The target was a PsbP C-terminal domain-containing protein from Variovorax.

Target sequence: MRAPTLLLSAALLGACATTLHAQTSYTDPEQRYTLQVPAGWRVEPQGGGVSLVNGPAYASVIRVSGRGAPKSLVEALAQRFPSQWQGFAGSSAGDTQFGGKPGAYGWFTGTNPLGIEAVLKLVATVDGESGYAMMISSPRSDFPKYKQDLEKIEAGFRLTTPGARK

Starting nanobody, numbered sequentially along the chain: EVQLVESGGGLVQPGGSLTLSCAASGFTFIGYGMAWYRQAPGKKRELVAGIAGSGYTGYADSVKGRFTISRDNAKNSVYLQMNSLRAEDTAVYYCAAINLARFYTEDGGFYWGQGTLVTVSS

All structures and binding outcomes here were predicted in silico, and none was measured.

The first mutant, G50Y, was predicted to make the nanobody bind the target far worse. Gly50 in CDR2 had formed a main-chain hydrogen bond with the backbone of the target's Leu114, and with tyrosine there the complex could not be modelled reliably. Such a close approach of backbones probably left no room for a ring.

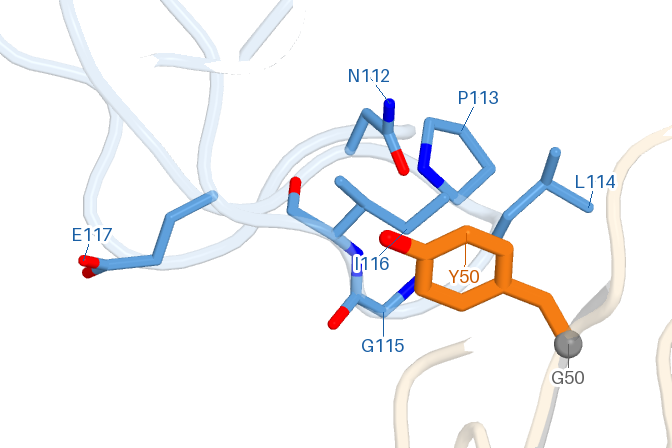
G50Y laid onto the earlier pose near target Pro113, Leu114 and Gly115, with the old residue gray, the new one orange and the target blue. Throughout, dashed lines are the polar contacts of just the one model drawn; the text goes by what most predictions agree on, which may be fewer bonds.

When Y56I and F110M were applied together, predicted binding went up, and this mutant became the incumbent. In CDR2, Ile56 gave up the tyrosine's hydrogen bond to target Asp142 but still lay against that residue and Pro139, trading target Pro56 for Ile116. In CDR3, Met110 kept the phenylalanine's partners, target Gln84 and Pro113. An aliphatic residue may have suited the patch around Ile116, though neither mutation was tested alone.

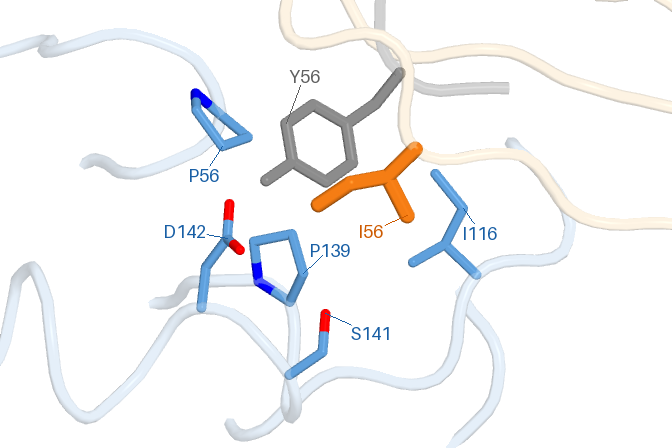
Y56I beside target Pro56, Ile116, Pro139 and Asp142.

G50W, F103D and Y104L together amounted to a large predicted setback. In the incumbent's CDR3, Phe103 had rested on target Arg80, Phe81 and Gln84, and Tyr104 on a surface including target Ile62 and Met135. The mutant had no dependable binding mode. Bulk at position 50 could have been enough, although a carboxylate near nonpolar surface may have added to the cost.

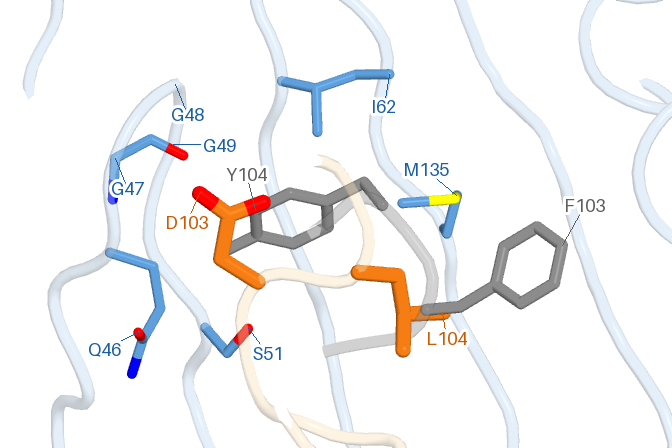
Y104L and F103D laid onto the earlier pose, with target Gln46, Ser51, Ile62 and Met135.

F103L made the nanobody bind better in the prediction and was carried forward. Leu103 itself only grazed target Gln84 and Pro113, so its own contacts did not explain the gain. Elsewhere in CDR3, however, Leu100 reached target Leu114, Tyr104 reached target Trp85 and Thr105 reached target Ile62, while Ile56 and Met110 lost some packing. The smaller side chain may have let the loop settle differently.

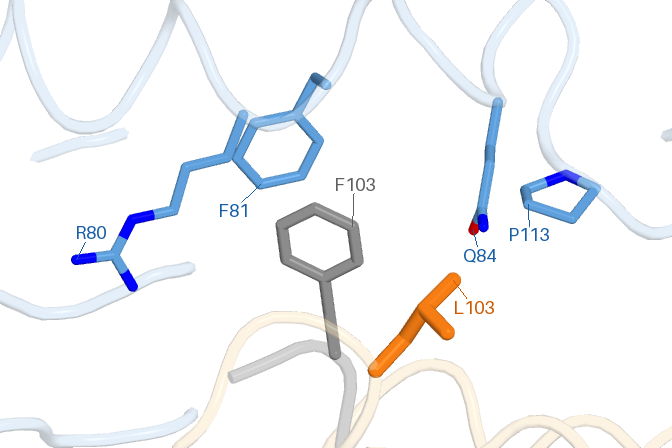
F103L with target Arg80, Phe81, Gln84 and Pro113.

With G33F, I56V and N99H applied, computed binding dropped sharply. In CDR1, Gly33 had only skirted target Leu114, whereas Phe33 covered it along with target Pro56, Ile116 and Pro139, the patch formerly held by the binder's Ile56. Val56 made only glancing contact, and His99 in CDR3 preserved a hydrogen bond to target Glu44. The new ring may have crowded CDR2, but the three effects could not be separated.

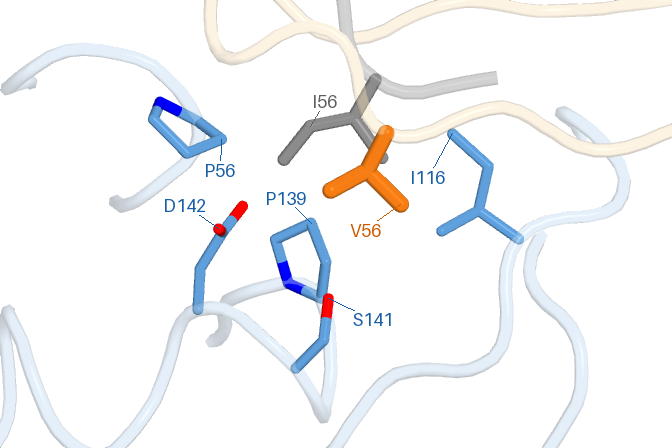
I56V near target Pro56, Ile116, Pro139 and Asp142.

The pair I56R and D107F came out as a neutral change in predicted binding. Arg56 stayed against target Ile116 and Pro139, adding a hydrogen bond to Ser141 and a salt bridge to Asp142. In CDR3, Phe107 leaned on target Gly47 but lacked the aspartate's hydrogen bond to that backbone. A gain and a loss may have cancelled, or neither mattered much.

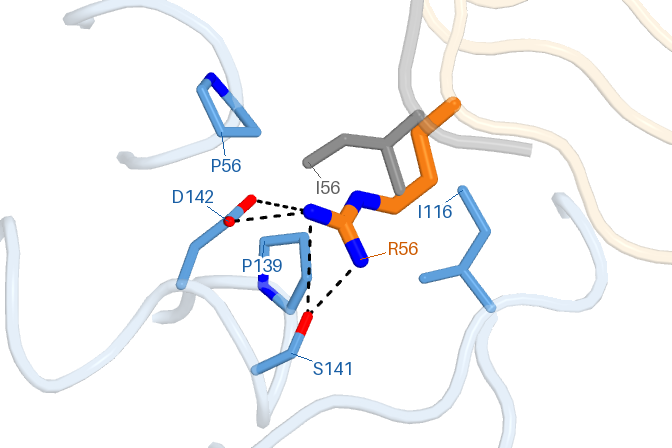
I56R among target Ile116, Pro139, Ser141 and Asp142.

G50P with Y104L was predicted to make the nanobody bind worse. Pro50, which has no amide hydrogen, touched target Leu114 without the glycine's backbone hydrogen bond, and framework Leu47 lost its hold on the same residue. Leu104 retained target Arg80, Phe81 and Met135 and added Ile62, but lost the tyrosine's packing and hydrogen bond with Trp85. Either site could have been responsible.

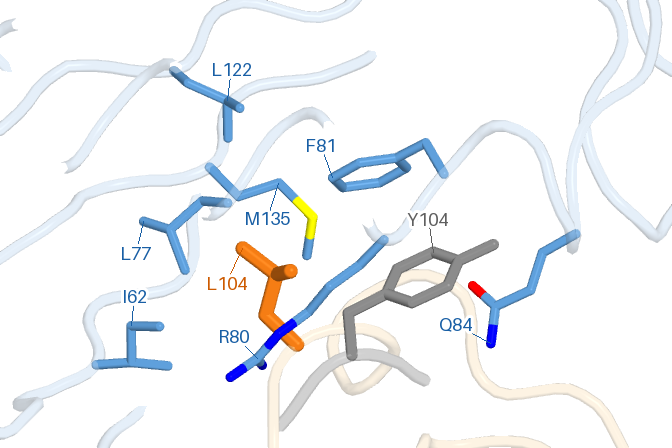
Y104L with target Ile62, Arg80, Phe81 and Met135.

When G50Q, Y59F and Y104L were applied, predicted binding fell a long way. Gln50 also met target Leu114 without the backbone bond, Phe59 in CDR2 lost the tyrosine's faint contact with target Gly115, and the nanobody shifted on the target. Leu104 had the same partners as in the preceding mutant, which suggested that the extra damage arose in CDR2.

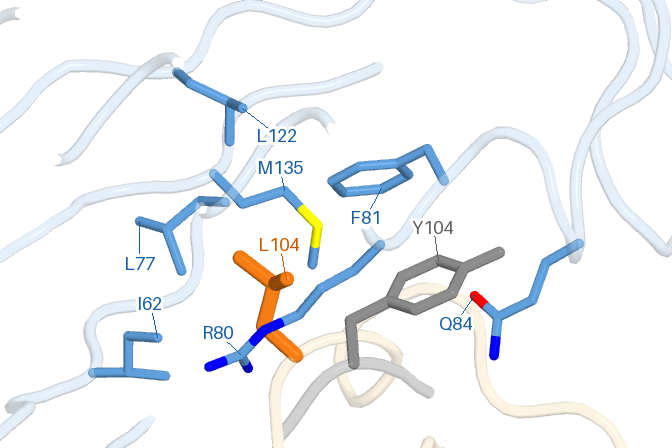
Y104L amid target Ile62, Leu77, Arg80, Phe81 and Met135.

Y104P alone was neutral in the prediction, so the incumbent stayed. Pro104 lay against target Arg80, Phe81 and Gln84, giving up the tyrosine's contacts with Trp85 and Met135. Meanwhile the binder's Leu103 reached target Ile62, and its Leu100 gained a backbone hydrogen bond to target Tyr58. These adjustments apparently made up for the missing ring.

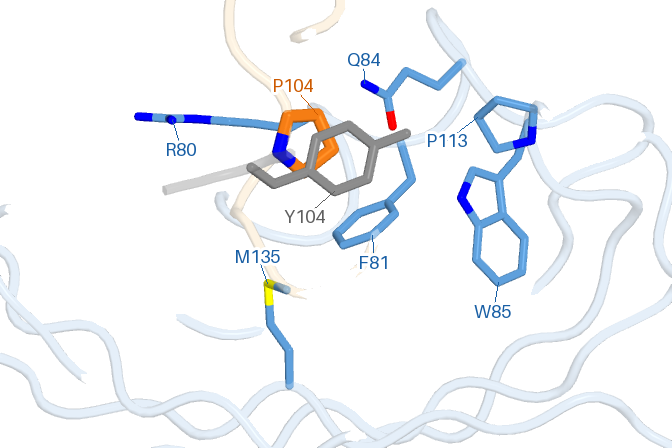
Y104P beside target Arg80, Phe81, Gln84 and Trp85.

R102Y left the nanobody binding worse, as modelled. Arg102 in CDR3 had formed a salt bridge with target Glu44. Tyrosine still hydrogen-bonded to that glutamate and lay against it and target Gln46, but offered no countercharge. That was a plausible cause, along with the binder's Thr105 and Asp107 coming away from Gln46.

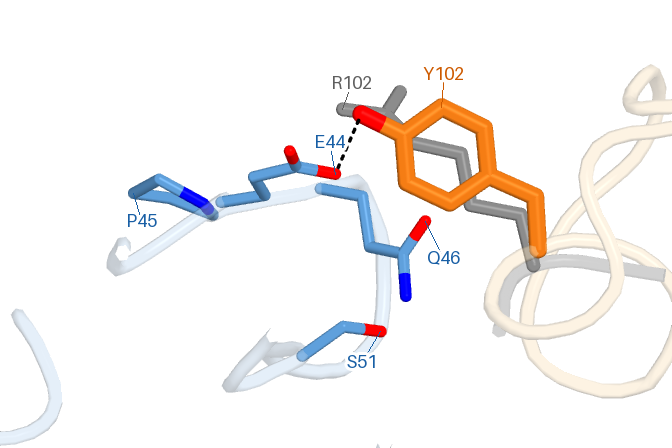
R102Y with target Glu44, Pro45, Gln46 and Ser51.

With G31R applied, predicted binding stayed flat. Gly31 in CDR1 had scarcely reached target Arg42, and the new arginine lay alongside it. Any benefit from the added contact may have been offset by bringing two positive charges together.

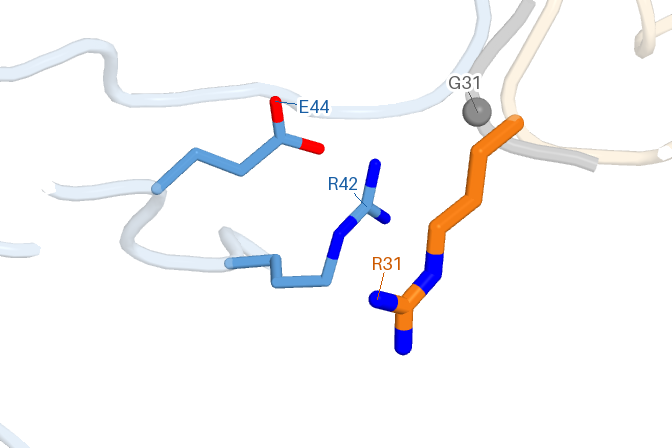
G31R near target Arg42 and Glu44.

A101Q, E106N and D107S, all in CDR3, added up to a neutral change in computed binding. Gln101 kept the alanine's backbone hydrogen bonds to target Ser51 and Ser60, while extending to Val53 and hydrogen-bonding to Glu44. Asn106 left target Gly47, whereas Ser107 preserved the hydrogen bond to its backbone. The retained main-chain bonds may have mattered more here than side-chain identity.

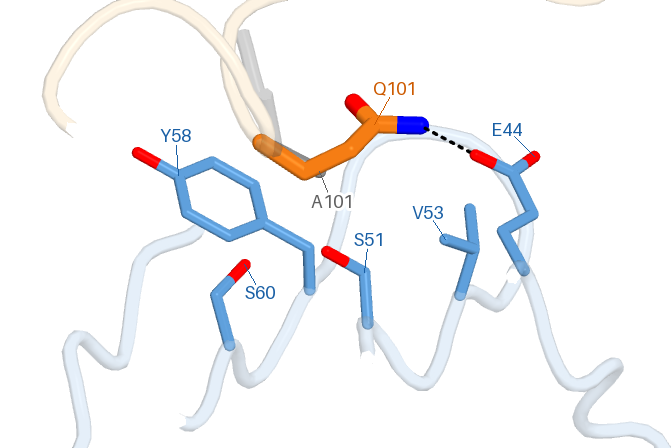
A101Q against target Glu44, Ser51, Val53, Tyr58 and Ser60.

G31R, L103F and Y104P together were predicted to make the nanobody bind better, and all three passed into the new incumbent. Where Leu103 had hardly engaged, Phe103 settled into a largely hydrophobic pocket formed by target Ser60, Val61, Ile62, Leu77, Ala133, Met134 and Met135. Pro104 kept the backbone hydrogen bond to target Arg80 and the packing against Arg80 and Phe81. Arg31 this time formed a salt bridge with target Glu44.

G31R and Y104P had each been neutral alone, and next to Tyr104, phenylalanine at 103 had fared worse than leucine. The mutations therefore seemed to cooperate, most plausibly because proline shaped the loop and vacated space that the neighbouring ring could fill.

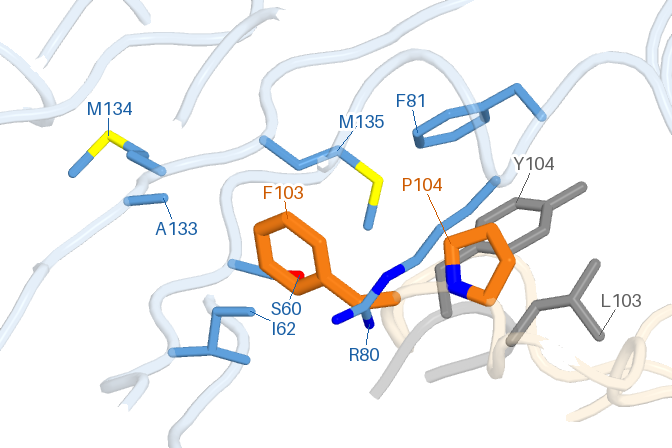
Y104P and L103F with target Ser60, Ile62, Arg80, Phe81 and Met135.

When R31S, S54L and F103I were applied, predicted binding went down. Ser31 replaced the salt bridge with hydrogen bonds to target Arg42 and Glu44, and Leu54 in CDR2 kept target Gly55 but lost Pro56. Ile103 touched target Ile62, Arg80 and Met135, leaving much of the pocket lining uncontacted. Poorer filling by the shorter, branched side chain was a likely contributor, though it was not isolated.

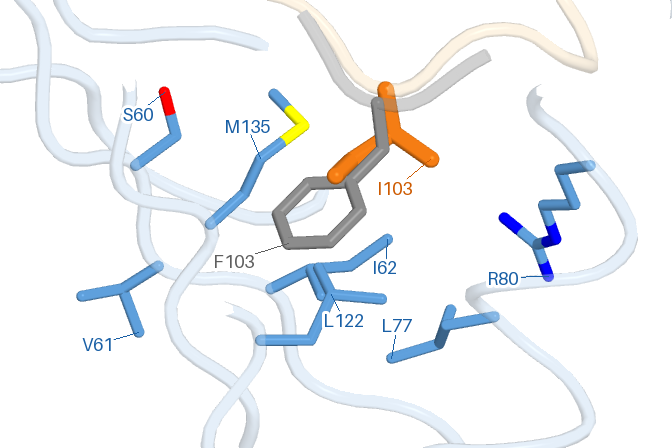
F103I among target Ser60, Ile62, Leu77, Arg80 and Met135.

The combination of T57I, F103R and P104F was a predicted setback. Position 57 in CDR2 only brushed target Ile116 with either side chain. Arg103 abandoned the pocket for a hydrogen bond to target Gln84, as might be expected of a charge that is costly to bury. Phe104 kept the backbone bond to target Arg80 and met Phe81 and Met135, but seemed no substitute for a ring at 103.

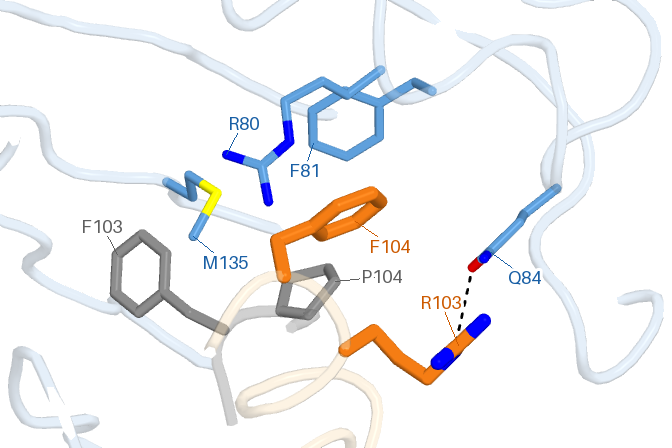
F103R and P104F, with the old binder laid onto the new pose, near target Arg80, Phe81, Gln84 and Met135.

R31H with A101L was predicted to make the nanobody bind no differently. His31 held target Glu44 through a hydrogen bond in place of the salt bridge. Leu101 kept the backbone bonds to target Ser51 and Ser60 and spread onto Glu44 and Val53. As with glutamine earlier, a larger residue at 101 appeared to be tolerated without clear benefit.

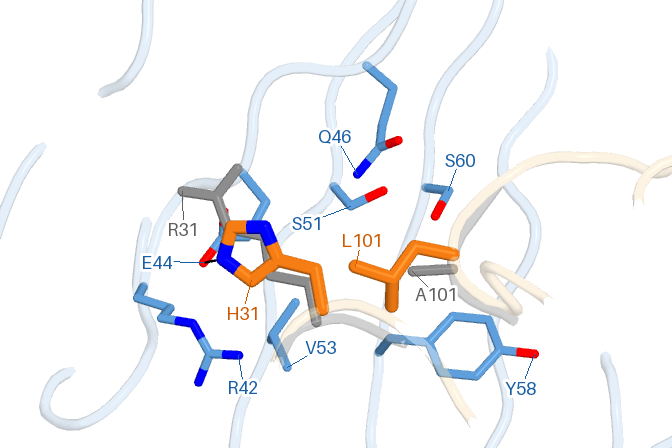
A101L and R31H with target Arg42, Glu44, Ser51, Val53 and Tyr58.

Once G33V and G109S were applied, computed binding declined. Val33 pressed on target Leu114 and Ser109 in CDR3 hydrogen-bonded to target Gln84, where both glycines had made only slight contact. However, the binder's Gly50 lost its backbone bond to Leu114, and framework Tyr37 lost its bond to the backbone of target Pro113. The added bulk may have pushed this target loop out of its seat.

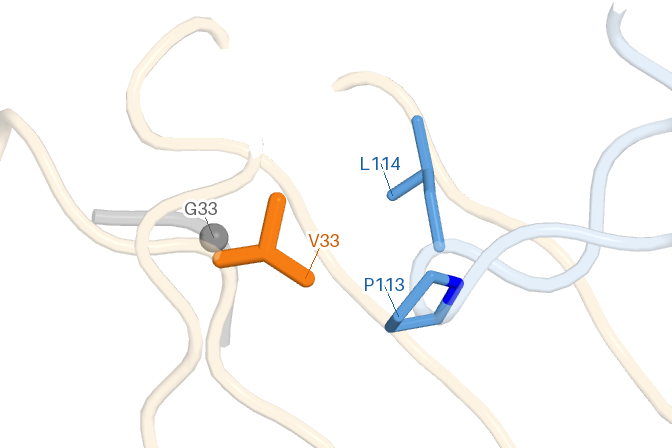
G33V beside target Pro113 and Leu114.

P104W was a setback in the prediction. Tryptophan left the proline's site on target Arg80 and Phe81, forfeiting the backbone hydrogen bond, and lay across target Gln46, Gly48, Gly49, Ser60, Ile62 and Met135. The binder's Arg31 also lost its salt bridge to target Glu44. The indole may have competed with the binder's Phe103 for the same surface, in a loop no longer restrained by proline.

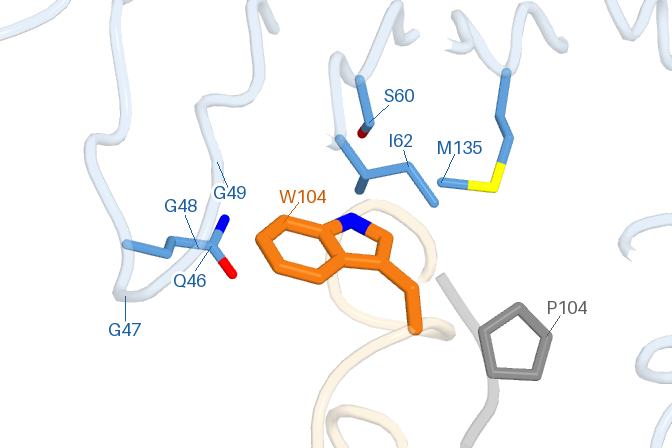
P104W with target Gln46, Gly49, Ser60, Ile62 and Met135.

The best design overall was the incumbent produced by G31R, L103F and Y104P. It differed from the start by G31R, Y56I, Y104P and F110M, position 103 having returned to phenylalanine. It was predicted to bind far better than the start, and its interface was modelled with confidence.

Final sequence: EVQLVESGGGLVQPGGSLTLSCAASGFTFIRYGMAWYRQAPGKKRELVAGIAGSGITGYADSVKGRFTISRDNAKNSVYLQMNSLRAEDTAVYYCAAINLARFPTEDGGMYWGQGTLVTVSS

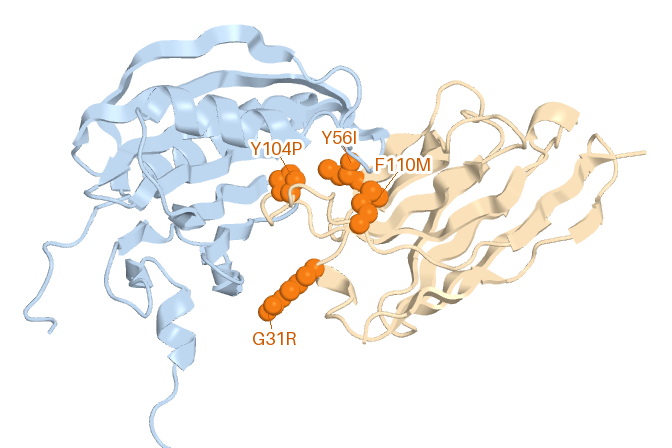
The whole final complex, with the target pale blue, the binder pale orange and the side chains that differ from the start as orange spheres.

Taken together, the predictions favored a binder anchored by CDR3, with phenylalanine at 103 in the pocket around target Ile62, Leu77 and Met135, and proline at 104 against target Arg80 and Phe81. These were best treated as a pair, since the preferred residue at 103 appeared to depend on its neighbour. Binder Leu100 and Ala101 supplied backbone hydrogen bonds to the target's strands, with some freedom of side chain at 101. Near target Glu44 and Gln46, arginine was preferred to tyrosine at 102, while position 31 accommodated arginine or histidine.

On the other side of the interface, the predictions favored a close fit to the target's Pro113 and Leu114, held by binder Tyr37, Leu47 and Gly50 and flanked by nonpolar Ile56 and Met110. Every mutant that replaced the binder's Gly50 or Gly33 fared worse, although only G50Y was tested alone. The changes to avoid, by these predictions, were side chains at those two glycines and, once the pocket was filled, a charged or beta-branched residue at 103 or a large aromatic at 104.